Designing a minibinder for a PadR family regulator

A tyrosine projects from a helix at this binding site, offering a ring to pack against and a hydroxyl for hydrogen bonding. It belongs to our target, a DNA-binding PadR family transcriptional regulator from Bacillota.

Target sequence: MATDISKDLIRGHTDTIVLNILAQGDSYGYQIAKTVRMLSQNQYEINEATLYTIFRRLTKADAIESYWGDESQGSRRKYYHITNAGQTMLTDAQAAWDFAKVVIDELVTGQVPNPSGKPNVKVAGDEEI

Starting 63-residue minibinder: SAEEWFINVVRNLIELFIEEAKSLGPDEQEEQIKEFMEVLEDILEDFLQRRREEEEEEEEESQ

Folding the sequences together gives this model.
Amino acid sequence: MATDISKDLIRGHTDTIVLNILAQGDSYGYQIAKTVRMLSQNQYEINEATLYTIFRRLTKADAIESYWGDESQGSRRKYYHITNAGQTMLTDAQAAWDFAKVVIDELVTGQVPNPSGKPNVKVAGDEEI
Amino acid sequence: SAEEWFINVVRNLIELFIEEAKSLGPDEQEEQIKEFMEVLEDILEDFLQRRREEEEEEEEESQ
């Protein structure tokens, strides 16, 4: 499908996406944007303006912190580091998403998992109650 | 340049704000403006730092 992912569908999850990238290692804005583009197979590109809103929100929540290059790099780039609070936030968000994606998929497609392995889950209309 | 970077990022931020505001009522739009101003402050601080660094490079380059 050549359609870009809906902004409305992805907006609620961009904080989680950024946190997940930072959980793999400290990074900086341009690199984070590049990683998002790669992970989405070019279906989603996040720009720096959006990243600044995410960084500010996560910093205010103590989920990330920033530093200018010290032991690992020169001082030209602002790096972001996920905190312990950020890791907890990420874990909670990933669990919530794992649950929600199953529920949403069932509701959108009308498919219900086989409830016990028995093949008699069928027409709900036959059971009036 | 720092100025070009600043103009481009702020333009993209304004577009983001306008897009979000299309579905909001007046009270919610006012709240969004406050959030916009806070993000803009962070961008401005980064712009001033970038401009300072450019000024230092210019002095070092002699002339």

All structures here are predictions, and each outcome is computed from the modelled interface, not measured.

That tyrosine is Y52. At the start, binder W5 on helix 1 and V39, I43 and D46 on helix 2 surround it, while binder V9 and L13 rest on target A49. Each trial edits the template, meaning the best binder so far, and edits are kept only when they improve on it.

What happens if we begin with N12M on helix 1 and E38W on helix 2?

Result: Predicted binding is about the same. M12 settles against target N47, while W38 still touches target R56 but gives up the glutamate's salt bridges to R56 and K60. The binder shifts, making and breaking other salt bridges, so gains and losses may cancel.

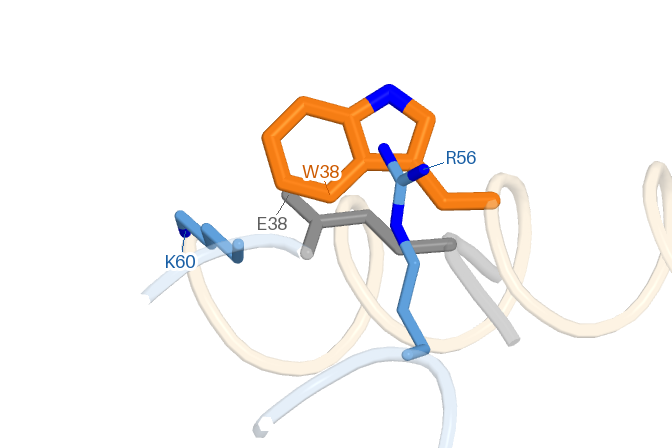
E38W beside target R56 and K60, with the old side chain gray, the new one orange and target residues blue. The close-ups each come from a single predicted structure, whose polar contacts are dashed; the text follows the consensus of the predictions, so the two can differ.

What about V39A and E54K, both on helix 2?

Result: There is little change in predicted binding. V39 lay against target Y52, T53 and R56, and E54 had no regular partner. The variant cannot be placed reliably, so contacts do not explain the tie.

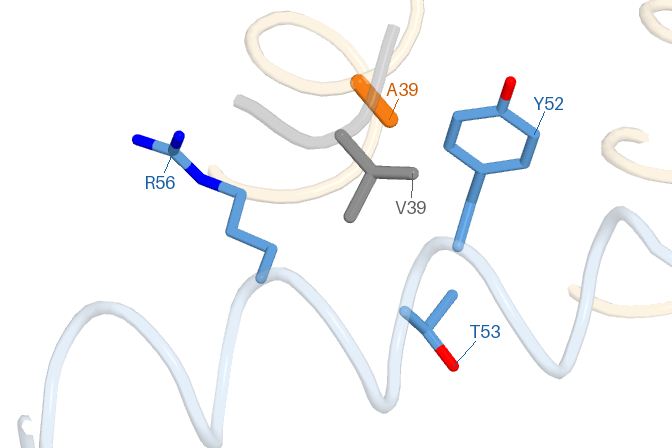
V39A laid onto the template's pose, with target Y52, T53 and R56.

How does the binder respond to L13I with V39R?

Result: Predicted binding is weaker. The new arrangement is uncertain, but arginine would bring a long, positive side chain near target R56, and isoleucine may fit target A49 differently from leucine. Either could be responsible.

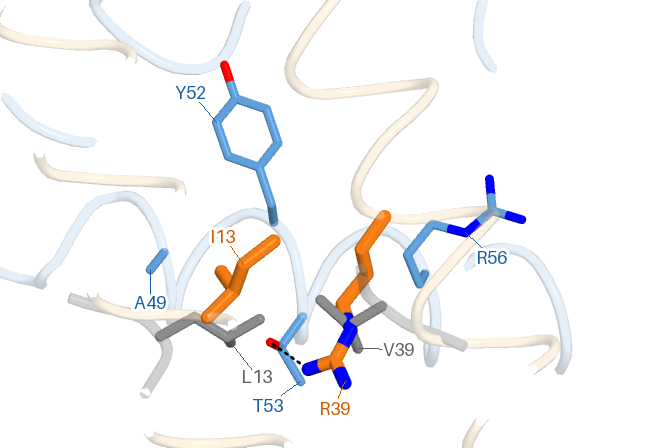
V39R and L13I with target A49, Y52, T53 and R56.

Suppose position 39 takes a negative charge, V39E, alongside V9M?

Result: This pair weakens predicted binding. With no dependable pose, we can only infer that partly burying a carboxylate is costly even near target R56, or that methionine is too long for V9's place against target A49.

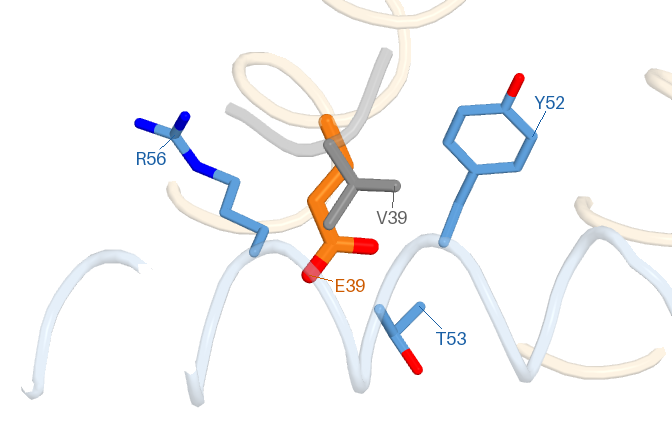
V39E superimposed on the template's pose, near target Y52, T53 and R56.

What follows from L13Y on helix 1 and D46G on helix 2?

Result: Binding is predicted to be weaker. Glycine removes the side chain that hydrogen bonds to target Y52 and tends to destabilize helices, while tyrosine may crowd target A49. The modelled complex is too uncertain to confirm either idea.

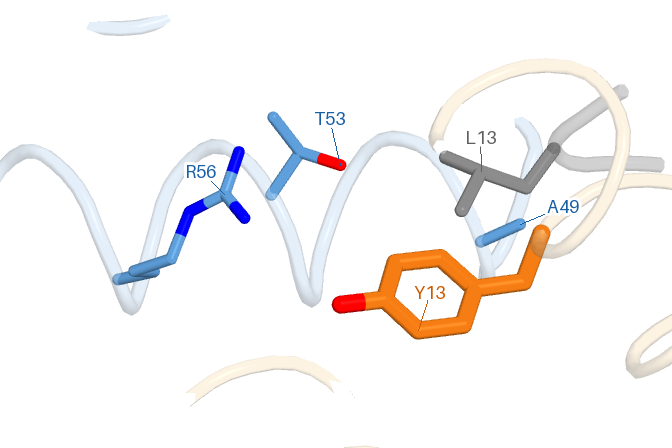
L13Y with target A49, T53 and R56.

What if both edits fall on helix 1, as V9A and E20I?

Result: The prediction is for weaker binding, with the binder's placement unresolved. Alanine offers less surface to target A49, and isoleucine cannot make E20's salt bridge to target R11. Either loss might matter.

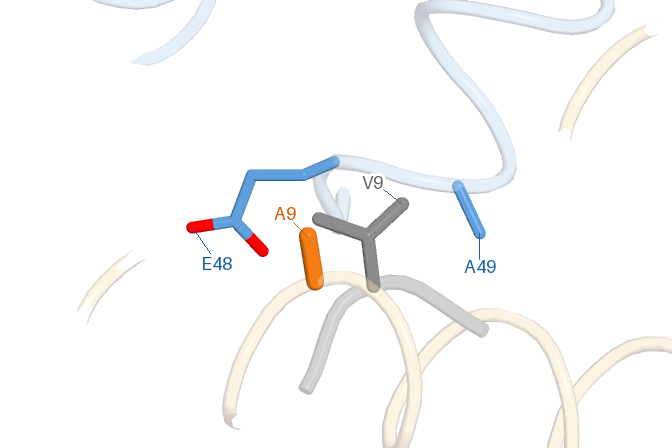
V9A beside target E48 and A49.

How do two lysines on helix 2, D42K and Q49K, fare?

Result: Predicted binding weakens. D42 paired with target R56, and Q49 lay against target W68. No trustworthy pose emerges, though a lysine facing that arginine would plausibly turn attraction into repulsion.

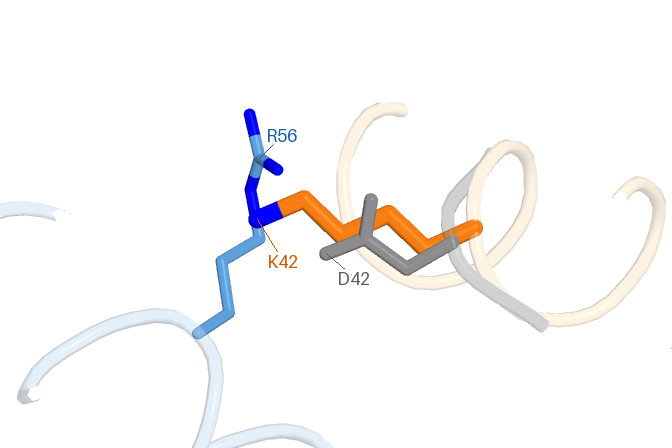
D42K laid onto the template's pose, next to target R56.

What do you expect from I43E with R50K?

Result: Predicted binding stays roughly level. The binder, however, sits differently. Where I43 touched target Y52, E43 lies against the similarly charged target E48, and position 50 goes from grazing target Y52 to resting on target Y30. A tie in another pose says little about whether glutamate suits the original spot.

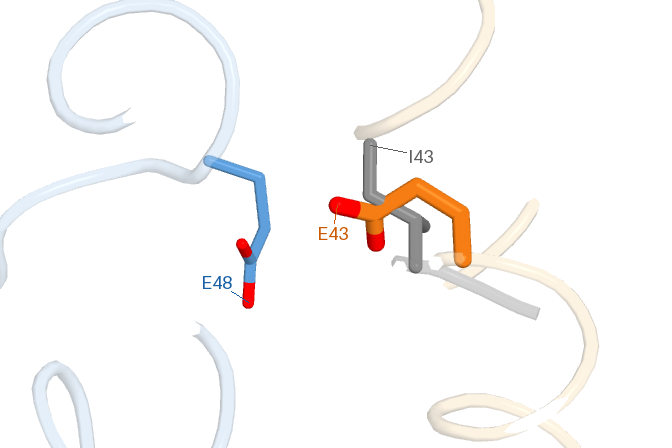
I43E near target E48, with the old binder laid onto the new pose.

And L16I on helix 1, paired with E30R on helix 2?

Result: The pair leaves predicted binding essentially unchanged. L16 only brushed target T50 and T53, whereas I16 sits against target A49 and T53. The pose shifts, and losses elsewhere, including binder W5's contact with target Y52, may offset that gain. Position 30 has no lasting contact before or after.

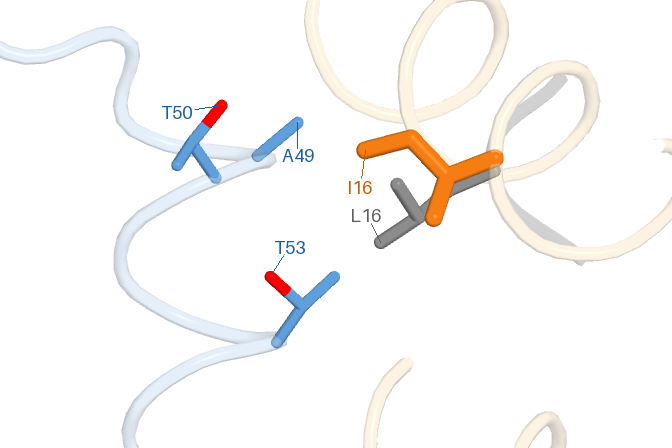
L16I with target A49, T50 and T53, the old binder overlaid on the new pose.

Still working from the starting design, what do R50K and E53Q do along helix 2?

Result: Predicted binding is far stronger, and both edits enter the template. The contacts explain little. K50 loses the arginine's faint touch on target Y52, and Q53 merely skims target S75 and now R76. Elsewhere, binder L16 meets target A49 and binder E20 loses its bridge to target R11. Neither edit is tested alone, so the credit belongs to the pair.

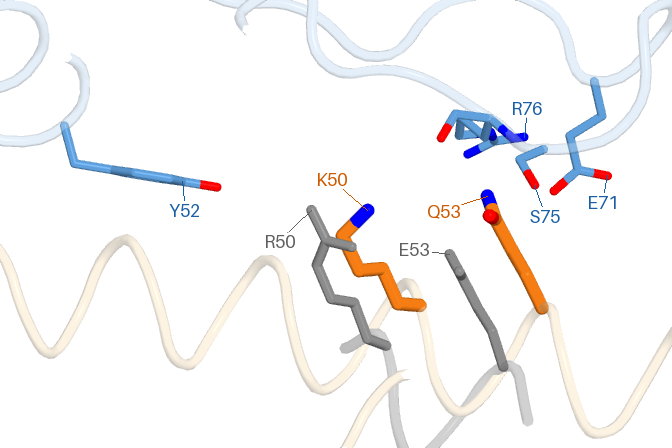
E53Q and R50K with target Y52, E71, S75 and R76.

On this new template, what comes of D42Y and E56Y?

Result: Much weaker binding is predicted. Position 42 trades its salt bridge with target R56 for packing against target Y52, while binder position 56 stays without a steady partner. The added ring may be poor compensation for the lost charge pair.

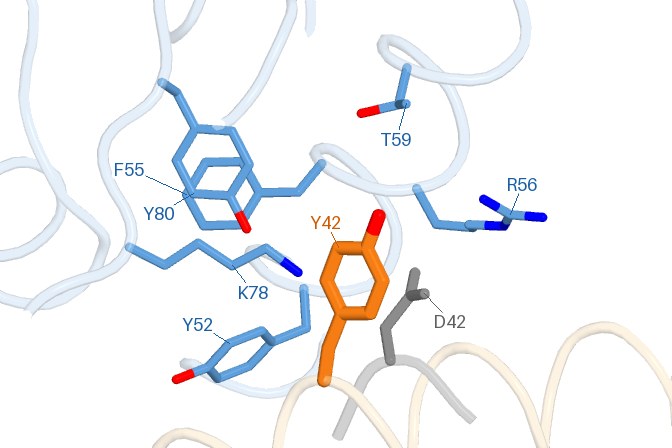
D42Y among target Y52, F55, R56, T59, K78 and Y80.

What about E38D and V39I, each a difference of one carbon?

Result: Predicted binding comes out weaker. I39 keeps valine's target neighbours, but the shorter D38 loses the salt bridges to target R56 and K60. Lost reach at 38 or extra bulk at 39 may outweigh the bridges that form elsewhere.

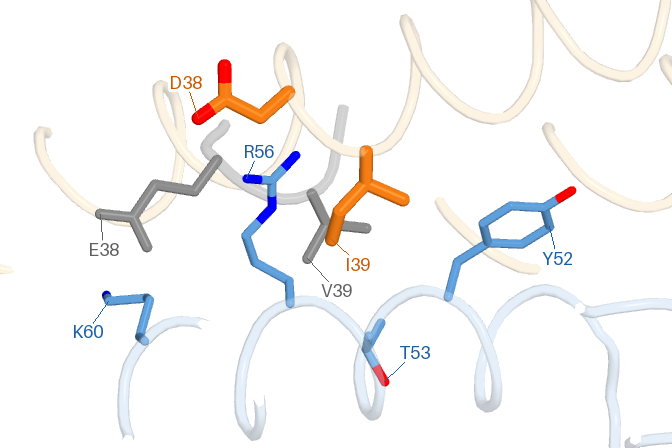
V39I and E38D with target Y52, T53, R56 and K60.

Where do the smaller side chains of I43V and Q49A take us?

Result: They lead to weaker predicted binding. V43 still meets target Y52, but A49 loses glutamine's contact with target W68 and scarcely reaches target R76. Reduced coverage of the target's aromatic rings is a likely cause.

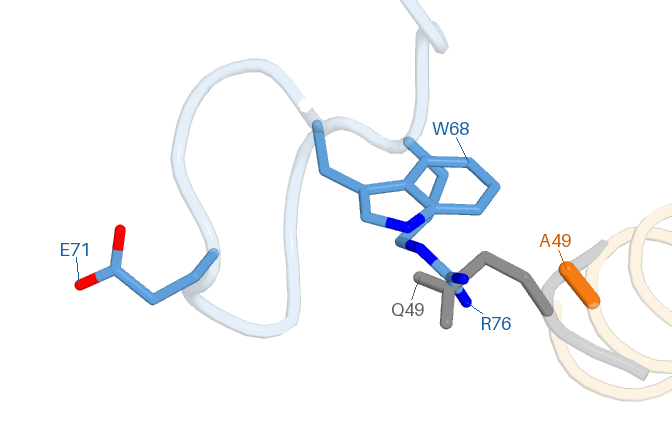
Q49A with target W68, E71 and R76.

How does the template take two methionines, V39M and I43M?

Result: Predicted binding is far weaker, and no reliable pose is found. Both original residues pressed compact, branched side chains against target Y52. Longer, more flexible ones may fit that surface less well.

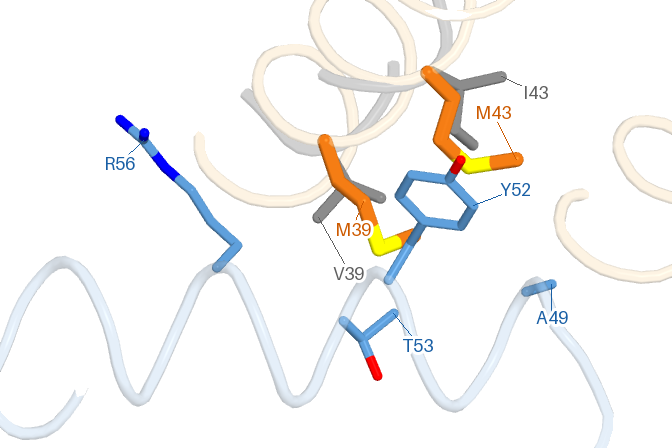
V39M and I43M overlaid on the template's pose, with target A49, Y52, T53 and R56.

What if we introduce tyrosines with W5Y and V39Y?

Result: The model predicts much weaker binding and leaves the placement in doubt. W5 lay against target Y52 and hydrogen bonded to target E48. Tyrosine may not reproduce that geometry, and a ring at 39 may crowd the target helix.

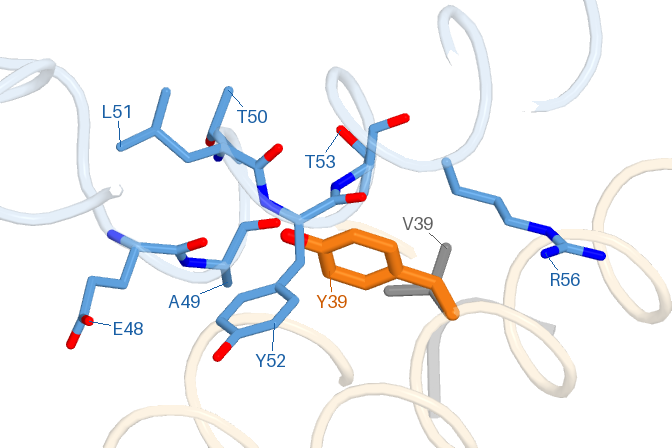
V39Y laid onto the template's pose, with target residues including A49, Y52, T53 and R56.

What is your guess for V39T with Q53F?

Result: Predicted binding is stronger, and the template takes both edits. Threonine, close to valine in shape, keeps target Y52 and T53, though not R56. F53 lies against target W68 and R76, where glutamine made only glancing contact. Binder D46 and K50 also gain contact with W68, although binder L16 loses its packing. Phenylalanine suits the flat faces of tryptophan and arginine, which may explain the gain, but its effect is not separated from threonine's.

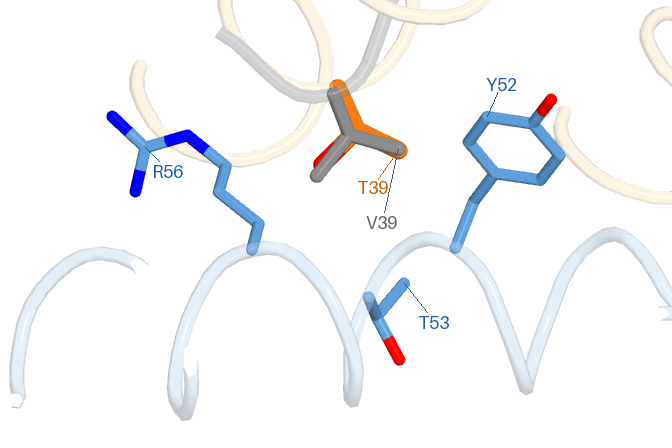
V39T with target Y52, T53 and R56.

What happens with Q49Y and a return to arginine, K50R?

Result: Predicted binding becomes far weaker. Y49 keeps target W68 and adds target R76, but R50 leaves W68 and approaches the positive target R77. The binder shifts, and its F53 also loses W68. Charge repulsion and competition between the binder's rings are both plausible causes.

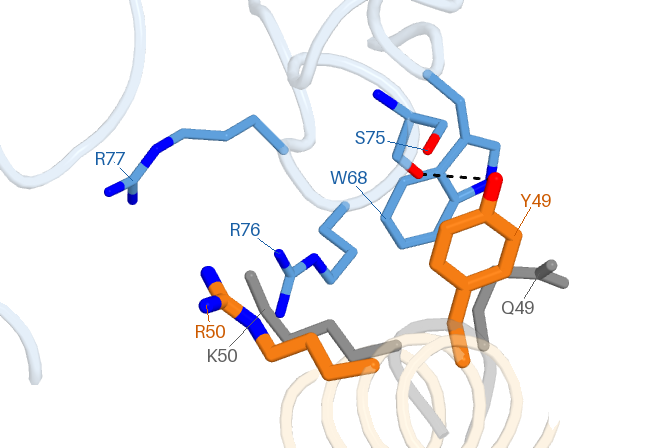
Q49Y and K50R with target W68, S75, R76 and R77.

The best design therefore carries V39T, R50K and E53F, the last reached by way of glutamine. Its predicted binding is far stronger than the starting design's, and its interface is modelled with confidence.

Final sequence: SAEEWFINVVRNLIELFIEEAKSLGPDEQEEQIKEFMETLEDILEDFLQKRRFEEEEEEEESQ

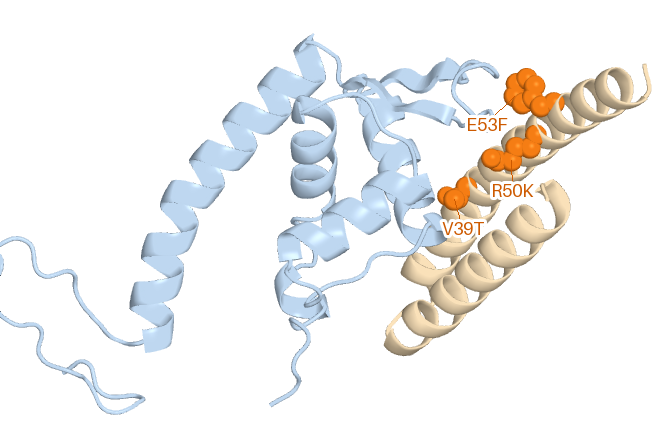
The final complex, with the target pale blue, the binder pale orange and side chains that differ from the start as orange spheres.

So what does this target want? The predictions favor a binder that surrounds target Y52 with a tryptophan at 5, a branched hydrophobic residue at 43 and an aspartate at 46, which hydrogen bonds to Y52 and pairs with target K78. Binder position 39 does best small and branched, as valine or threonine. Aliphatic residues at 9 and 13 cover target A49, and glutamate at 38 reaches target R56. Farther along, binder Q49, K50 and F53 gather around target W68.

The predictions disfavor designs with larger or charged residues at 39, lysine or tyrosine at 42, glycine at 46, or tyrosine at 49 together with arginine at 50. Because every trial changes two residues, these preferences for individual positions remain inferences.